# Reading a nanobody interface, mutation by mutation

The target is a gene transfer agent family protein from Brevundimonas: MSDDRRGVVELPLGDRTIPLRFTWRAIDQLGRVGVIETLDLAASGKPGDMEALARLIVVASGGQVREEELLDGFGLPAAEAYLAVLKAWALASRRPSGVERAANPLIRLWTSLKTLWRRLFRSA

The starting binder is a nanobody (VHH): QLQLVESGGGLVQAGGSMRLSCAASGSSTNAVDGWHRQAPGKQRELVAAILDRVTYYDDSVKGRFTISRDNTKNTVYLQMNSLKVEDTAVYYCARVVTYYGKKVYWGQGTQVTVSS

Backbone model:
Amino acid sequence: MSDDRRGVVELPLGDRTIPLRFTWRAIDQLGRVGVIETLDLAASGKPGDMEALARLIVVASGGQVREEELLDGFGLPAAEAYLAVLKAWALASRRPSGVERAANPLIRLWTSLKTLWRRLFRSA
Amino acid sequence: QLQLVESGGGLVQAGGSMRLSCAASGSSTNAVDGWHRQAPGKQRELVAAILDRVTYYDDSVKGRFTISRDNTKNTVYLQMNSLKVEDTAVYYCARVVTYYGKKVYWGQGTQVTVSS
């Protein structure tokens, strides 16, 4: 995880290394399902968990990898990948709120990220 | 399999300091560690969490508490400074492991009492 200081977590996938970072654009792309619900499903061991993990990787990579490559490929190391995604999410939740308590519509997303820490310790 | 044991609690005067320890038995891979507390009559709440070098703190303790982890001892610490009576609670360590679905392990808790 060589780029933690810059907010990027590197995920090795075969011969590639995919940079993961949760930006406001990436978070918005998860839409109505939201980061919390997608992380919970990815960690659940239930049907759809690998698709949820892949979606998080696609979004966090800014589309540098496609979902089909992850799901149809060989070597998505689920535990390592989940940790990388979670670390990237945690780094995003540390971002200084100096960006804006005022009028910034992204404040609600930042509050949602703080909620993710609390939810992480709840049973699946 | 995984067991967590807290220690370091006790009685301390307001304004004082205390360090809690959470020793884990078993593997220390792919884990998120946290400290929770439960005051009498209240629900358990997250106080601080750590994933690798990334930390989270509840607003009520930010600037006063520090979570850290010693991987060689498989132990997580909570350094508590400038303690207030409102910090009185049973403190629990917890570990989230993701090796096959998410699992959360809890310690038995250690009492922290802050007297005025």
């Amino acid at each position: 995880m060589s780029d933690d200081r810059r907010g990027v977590v590197e995920l090795p996938l075969g011969d590639r290394t995919i940079p993961l970072r949760f930006t406001w654009r990436a978070i918005d792309q998860l839409g109505r399902v939201g980061v919390i619900e997608t992380l919970d499903l990815a960690a659940s061991g239930k049907p759809g968990d690998m698709e949820a993990l892949a979606r998080l990787i696609v979004v966090a990579s800014g589309g540098q990898v496609r979902e089909e490559e992850l799901l149809d490929g060989f070597g998505l190391p689920a535990a390592e990948a989940y940790l990388a995604v979670l670390k990237a999410w945690a780094l995003a939740s540390r971002r200084p709120s100096g960006v804006e308590r005022a009028a910034n519509p992204l404040i609600r997303l930042w509050t949602s990220l703080k909620t993710l820490w609390r939810r992480l310790f709840r049973s699946a | 399999q995984l067991q967590l044991v807290e220690s370091g609690g006790g009685l301390v005067q307001a304004g004082g300091s205390m360090r809690l320890s959470c020793a884990a038995s078993g593997s220390s891979t792919n884990a998120v560690d946290g400290w929770h507390r439960q005051a009498p009559g209240k629900q358990r709440e997250l106080v601080a969490a750590i994933l690798d070098r990334v930390t989270y703190y509840d607003d009520s303790v930010k600037g006063r508490f520090t979570i850290s982890r010693d991987n060689t001892k498989n132990t997580v610490y909570l350094q508590m400074n400038s303690l207030k009576v409102e910090d009185t609670a049973v403190y629990y360590c917890a570990r989230v492991v993701t090796y096959y679905g998410k699992k959360v392990y809890w310690g038995q808790g250690t009492q922290v009492t802050v007297s005025s």

Residues are numbered sequentially along each chain, rather than by an antibody scheme. Every structure and outcome described here is computed, not measured.

The site is largely helical. Target F121 is surrounded by binder V32, H36, L46, A49, A94, V96 and V104, drawn from the framework and all three CDR loops. Target W117, Y82, L83 and L86 offer more hydrophobic surface, while target K87, R118 and K114 form salt bridges with binder D52, D58 and D59, respectively.

Each variant is built on and compared with the reference, the best design so far, which is initially the starting nanobody.

## CDR3 and the surroundings of target F121

V96W in CDR3 is predicted to strongly disfavor binding. Binder V96 rests against target L120 and F121, whereas the tryptophan variant has no reliable bound arrangement. An indole ring may be too large for the space that valine fills. The reference is unchanged.

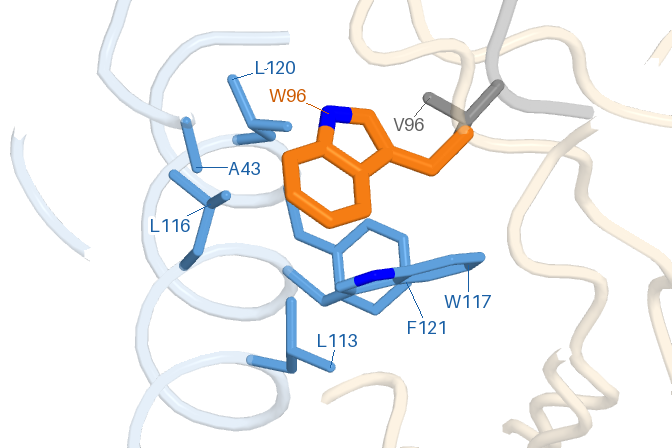
V96W near target W117, L120 and F121, with the old side chain in gray, the new one in orange and target residues in blue. The close-ups each come from a single predicted structure, whose polar contacts are dashed; a bond that most other predictions lack is treated as absent in the text.

D52Q/D58Q/V104Y is expected to render the binder far less potent than the reference. The glutamines remove the CDR2 charges that pair with target K87 and R118, and tyrosine adds bulk where binder V104 meets target F121. The complex cannot be modelled with confidence, and the loss cannot be assigned to any one mutation. None is kept.

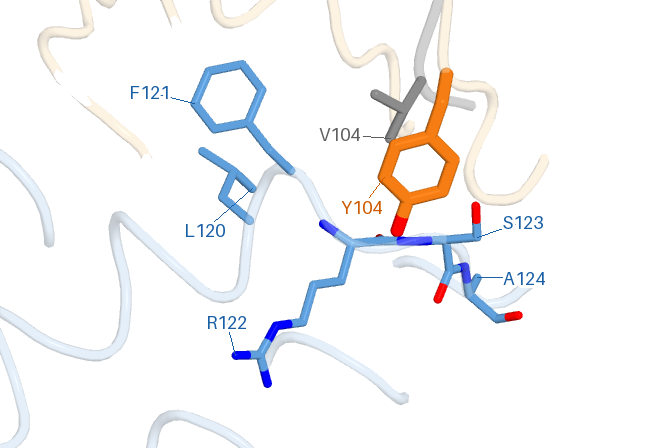
V104Y, laid onto the reference pose, beside target L120 through A124.

Owing to V104L, the predicted complex weakens, so valine stays. Leucine preserves the hydrophobic character of this CDR3 contact with target F121 and adds just one carbon. The variant's placement is uncertain, however, so there are no new contacts to explain the loss.

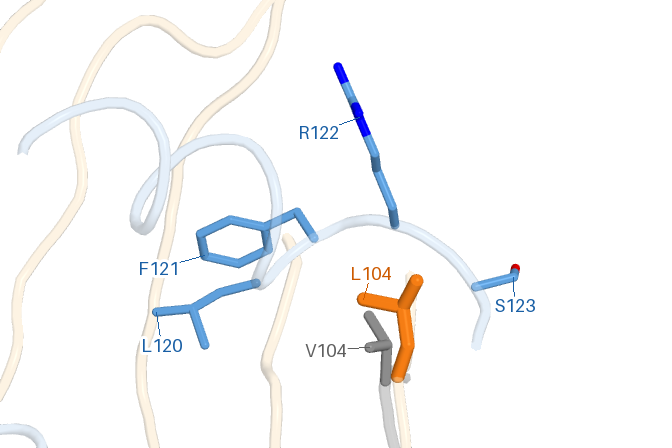
V104L beside target L120, F121, R122 and S123.

Variant V96D behaves in the prediction as a severely compromised binder and is set aside. No dependable pose replaces the packing of valine against target L120 and F121. Aspartate is close to valine in size, which suggests that the difficulty is burying a charge among nonpolar side chains.

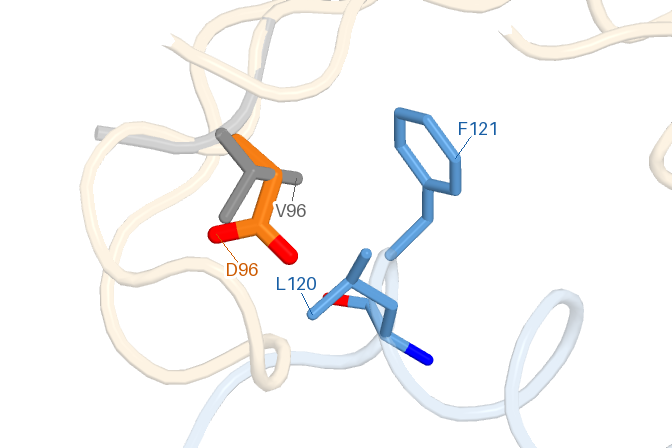
V96D, laid onto the reference pose, with target L120 and F121.

## CDR2 and the neighboring helical surface

R53D in CDR2 is predicted to favor binding. Binder R53 forms a salt bridge with target D4, whereas D53 pairs with target K87, already the partner of binder D52. Reversing the charge plausibly turns repulsion near that lysine into attraction. R53D is carried forward, and this variant becomes the reference.

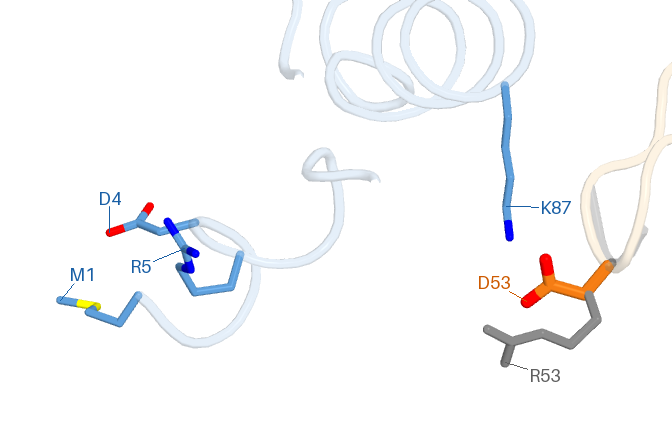
R53D with target M1, D4, R5 and K87.

V32I/Y56F/T98F is expected to leave the binder about as potent as the new reference. In CDR1, I32 keeps target F121 and also reaches L83. In CDR3, F98 trades threonine's hydrogen bond to the target A79 backbone for wider packing across A43, A79, Y82 and L83, and binder N30 settles against target A79 and L83.

In CDR2, however, F56 lacks the hydroxyl that bonds to target R118, and binder D52 loses its packing against target K87. Gains and losses may cancel, and the mutations are not retained.

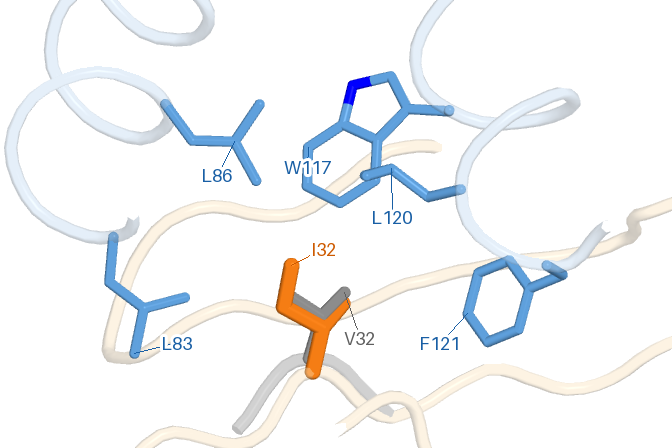
V32I among target L83, L86, W117, L120 and F121.

## CDR3 and the target's C-terminal end

With D33M/K102V/V104D, the modelled complex weakens greatly, and the reference stands. Binder K102 donates hydrogen bonds to the backbone of target R119, L120 and R122 at the end of a helix. Valine cannot make these, although it keeps the backbone bond to target A43. Binder D104 leaves target F121 for S123, and binder W106 picks up target A124, while M33, like the original aspartate, only grazes F121. Either CDR3 loss could matter, but this variant does not separate them.

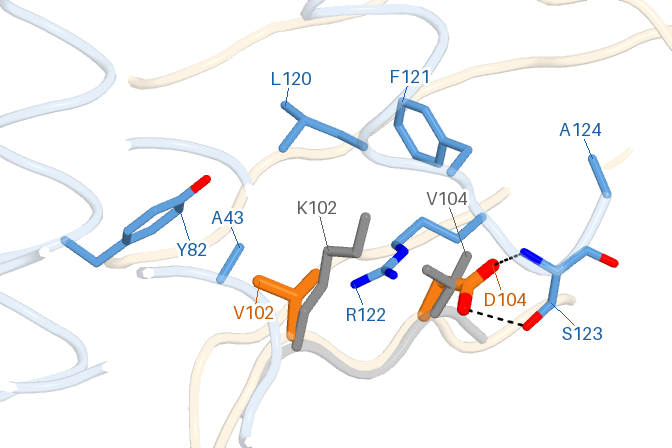
K102V and V104D with target A43, Y82 and L120 through A124.

Variant V104L, now built on the R53D reference, behaves as a roughly equivalent binder in the prediction and is not kept. Leucine maintains the contact with target F121 and extends to R122. Elsewhere, binder Y56 loses its hydrogen bond to target R118, and binder D52 and K102 lose packing against target K87 and L120. Since the same mutation is unfavorable in the starting design, its effect appears to depend on the rest of the binder.

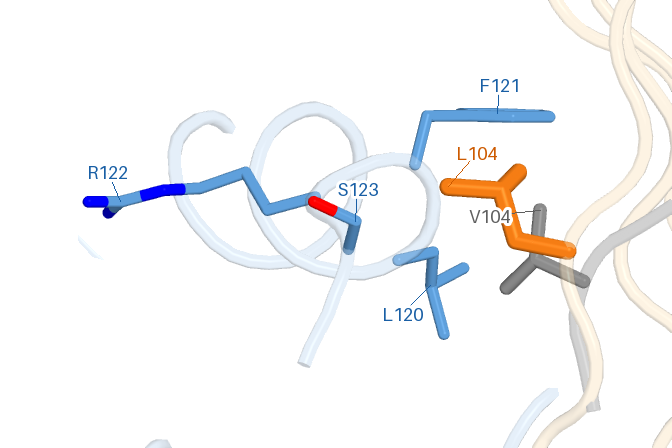
V104L with target L120 through S123.

V96S has an approximately neutral influence on predicted binding. Serine still touches target F121 and adds a hydrogen bond to the L120 backbone, while binder K102 loses its own bond there. Binder V54 gains target W117, but binder Y56 and D58 give up their polar links to target R118. Position 96 thus seems able to take a small, uncharged polar group, at least in this reference. Valine stays.

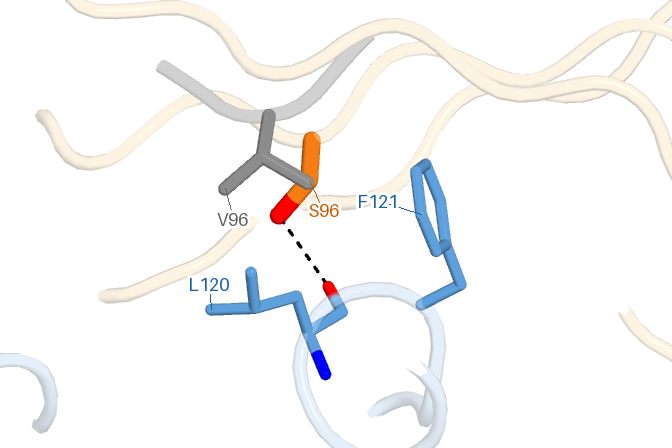
V96S beside target L120 and F121.

## Packing across the three loops

N30V/V54K/V104T is expected to make the binder much less potent, and it is not carried forward. In the reference, binder N30 brushes target L83, V54 lies against target K87, A90 and L91, and V104 meets target F121. The variant yields no trustworthy pose. A lysine beside target K87 could be repelled, and threonine makes the F121 contact more polar, but neither explanation is tested alone.

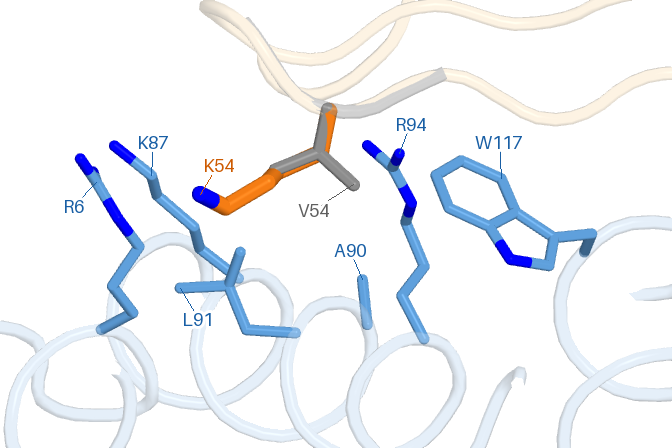
V54K, laid onto the reference pose, near target K87, A90, L91 and R94.

Owing to A94W/T98I/V104E, all in CDR3, the computed complex weakens sharply. W94 still contacts target F121, and I98 exchanges a hydrogen bond for packing against target A79, Y82 and L83. E104 leaves F121 and only skims the target's last residues. Binder H36 also loses F121, and K102 loosens its hold on target R119 and L120. Added bulk and charge may together disturb the pocket around F121. The reference is unchanged.

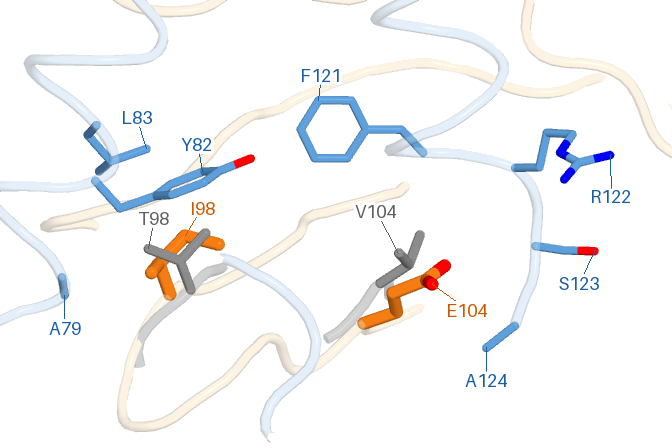
T98I and V104E with target A79, Y82, L83 and F121 through A124.

Variant D33G is predicted to behave much like the reference. Aspartate and glycine at this CDR1 position both make only marginal contact with target F121, so removing the side chain probably costs little. The hydrogen bond from binder Y56 to target R118 disappears without an evident penalty. The mutation is not kept.

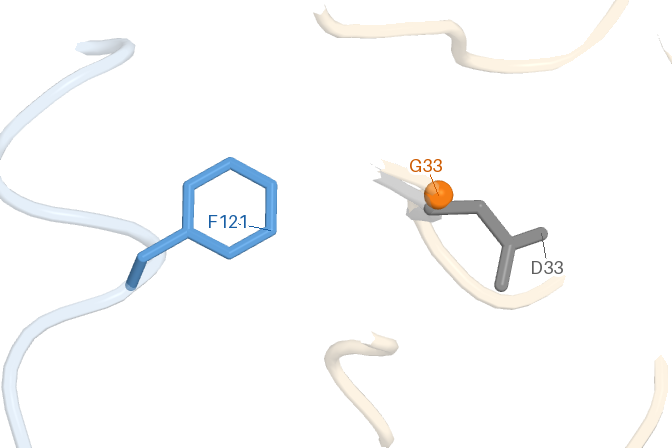
D33G near target F121.

D53W in CDR2 disfavors binding in the prediction. Tryptophan lies against target M1 and K87, and binder N30 gains packing against target L83, but the salt bridge from position 53 to K87 is gone. Together with R53D, this suggests that a complementary charge is worth more here than a large contact surface. D53 stays.

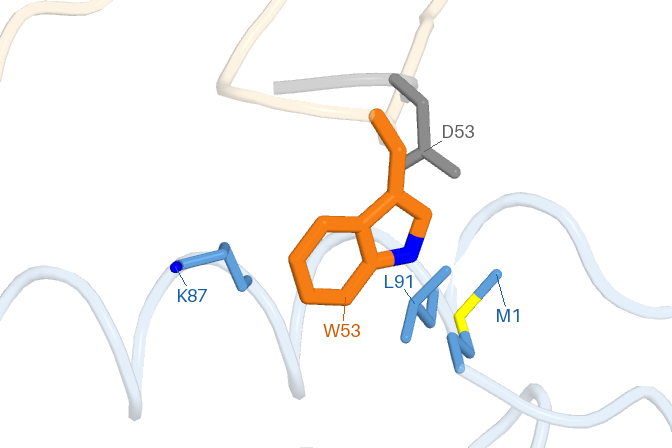
D53W with target M1, K87 and L91.

G34R in CDR1 is expected to render the binder far less potent. Glycine sits at the edge of contact with target F121, and the arginine variant cannot be placed reliably. A long, charged side chain may be hard to accommodate beside that hydrophobic cluster. Glycine is retained.

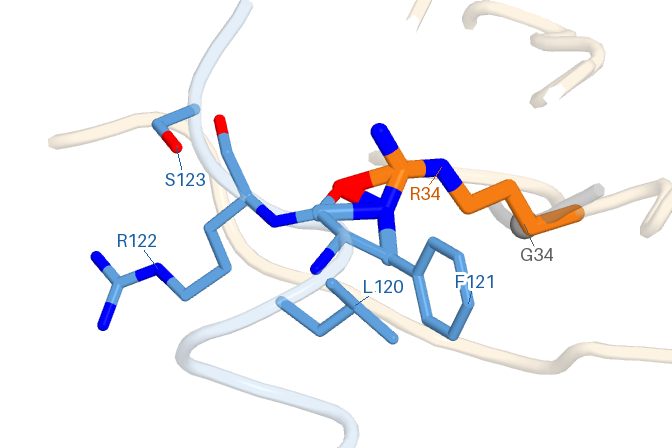
G34R near target L120, F121, R122 and S123.

## CDR1 and CDR3 along the site

With S28V/A31Y/T98F, the predicted complex strengthens. In CDR1, position 28 has no consistent target contact before or after, and Y31, like alanine, only grazes target L83. In CDR3, F98 gives up the hydrogen bond to target A79 and spreads over A79, Y82, L83 and L120. Binder N30 gains packing against target A79 and L83, and binder L51 against L83. Binder D52 and K102 lose some packing, and Y56 loses its bond to target R118.

An aromatic ring covering a hydrophobic patch is an appealing explanation, but T98F also appears in the neutral V32I/Y56F/T98F, so the credit belongs to the combination. All three mutations join R53D in the reference.

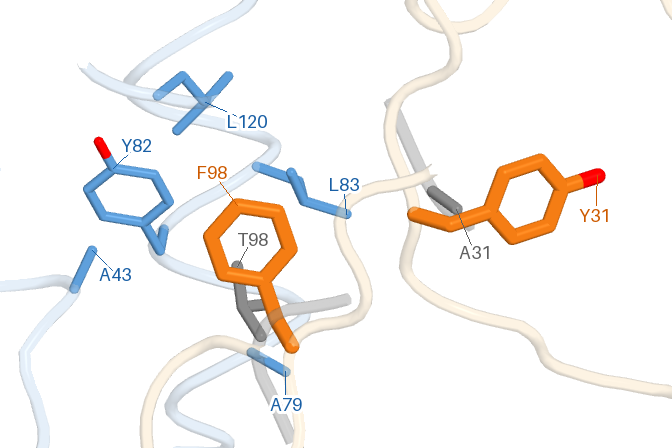
T98F and A31Y with target A43, A79, Y82, L83 and L120.

Variant K102Y behaves as a compromised binder in the model. The lysine's hydrogen bonds to the backbone of target R119, L120 and R122 vanish, as does its main-chain bond to target A43, leaving tyrosine with only glancing contacts. A flexible, positively charged side chain probably suits the exposed carbonyls at a helix end better than a rigid ring. K102 stays.

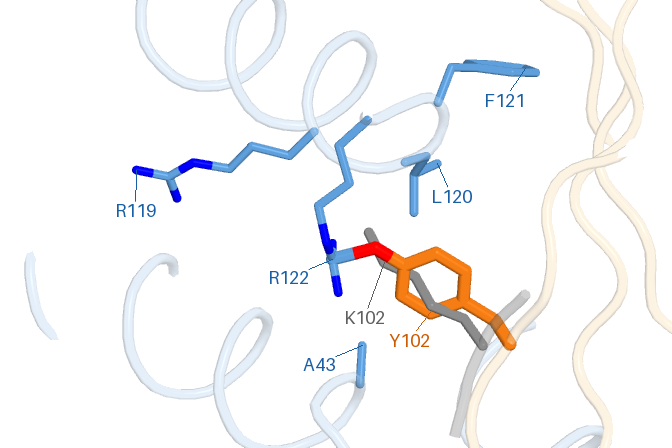
K102Y with target A43 and R119 through R122.

D33G, applied to the current reference, has a neutral influence on predicted binding. Position 33 again remains on the fringe of target F121, and binder N30 loses its packing against target A79. Similar outcomes in two backgrounds suggest that this aspartate contributes little, and the reference is unchanged.

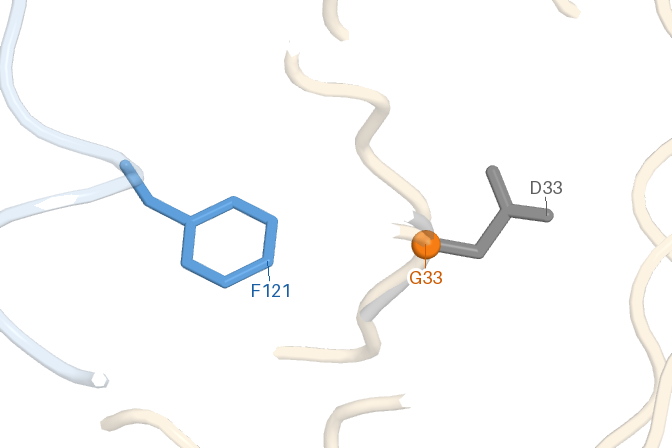
D33G beside target F121.

G34F is expected to leave the binder about equally potent. Unlike glycine, phenylalanine presses against target W117 and F121, and binder D58 gains a salt bridge to target K114. Yet binder V32, L46 and A49 all lose F121, so the ring seems to replace existing packing rather than add to it. Bulk alone is therefore an unlikely explanation for G34R, although the references differ. The mutation is not kept.

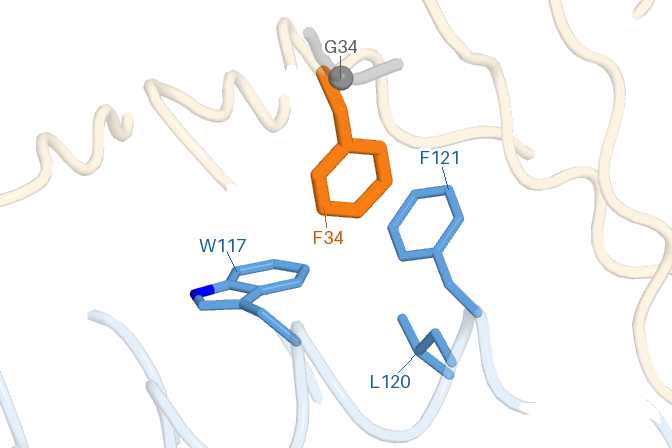
G34F with target W117, L120 and F121.

Owing to Y100R in CDR3, the modelled complex strengthens. Tyrosine has no persistent target contact, whereas arginine lies against target M50, and neighboring binder Y99 gains a main-chain hydrogen bond with target A79. Arginine's long side chain can pack as well as carry charge, and no new salt bridge appears, so the benefit may come from packing and a better-seated loop. Y100R is carried forward.

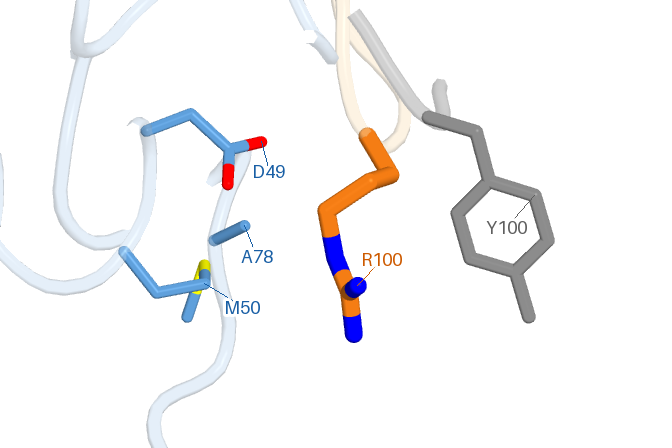
Y100R with target D49, M50 and A78.

## The interface as a whole

The best design overall carries S28V/A31Y/R53D/T98F/Y100R: QLQLVESGGGLVQAGGSMRLSCAASGSVTNYVDGWHRQAPGKQRELVAAILDDVTYYDDSVKGRFTISRDNTKNTVYLQMNSLKVEDTAVYYCARVVFYRGKKVYWGQGTQVTVSS

It is predicted to bind far better than the starting nanobody, and its modelled interface is moderately confident.

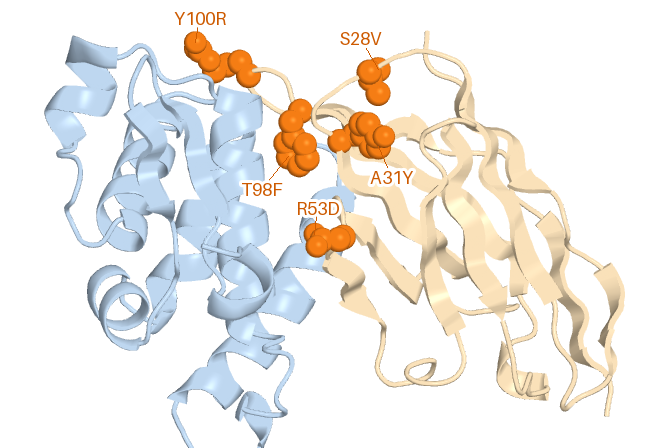
The whole final complex, with the target in pale blue, the binder in pale orange and side chains that differ from the start as orange spheres.

The predictions favor a binder that encloses target F121 in a largely nonpolar pocket, formed by V32, H36, L46, A49, A94, V96 and V104. Modest, uncharged side chains suit positions 96 and 104, where serine and leucine, respectively, are tolerated once R53D is present but bring no gain. Tryptophan or aspartate at 96 and arginine at 34 are best avoided. Charge at 104 and bulk at 94 are also suspect, though they appear only in combinations.

Around that pocket, the predictions favor acidic binder residues at 52, 53, 58 and 59 facing target K87, R118 and K114. The direct evidence is at 53, where aspartate outranks both arginine and tryptophan. In CDR3, they favor lysine at 102 to bond with the target's helix end, arginine at 100 against target M50, and phenylalanine at 98 over target A79, Y82, L83 and L120, this last in company with binder V28 and Y31. Extra bulk that displaces existing packing, or sacrifices the polar contacts at 53 or 102, brings no predicted benefit.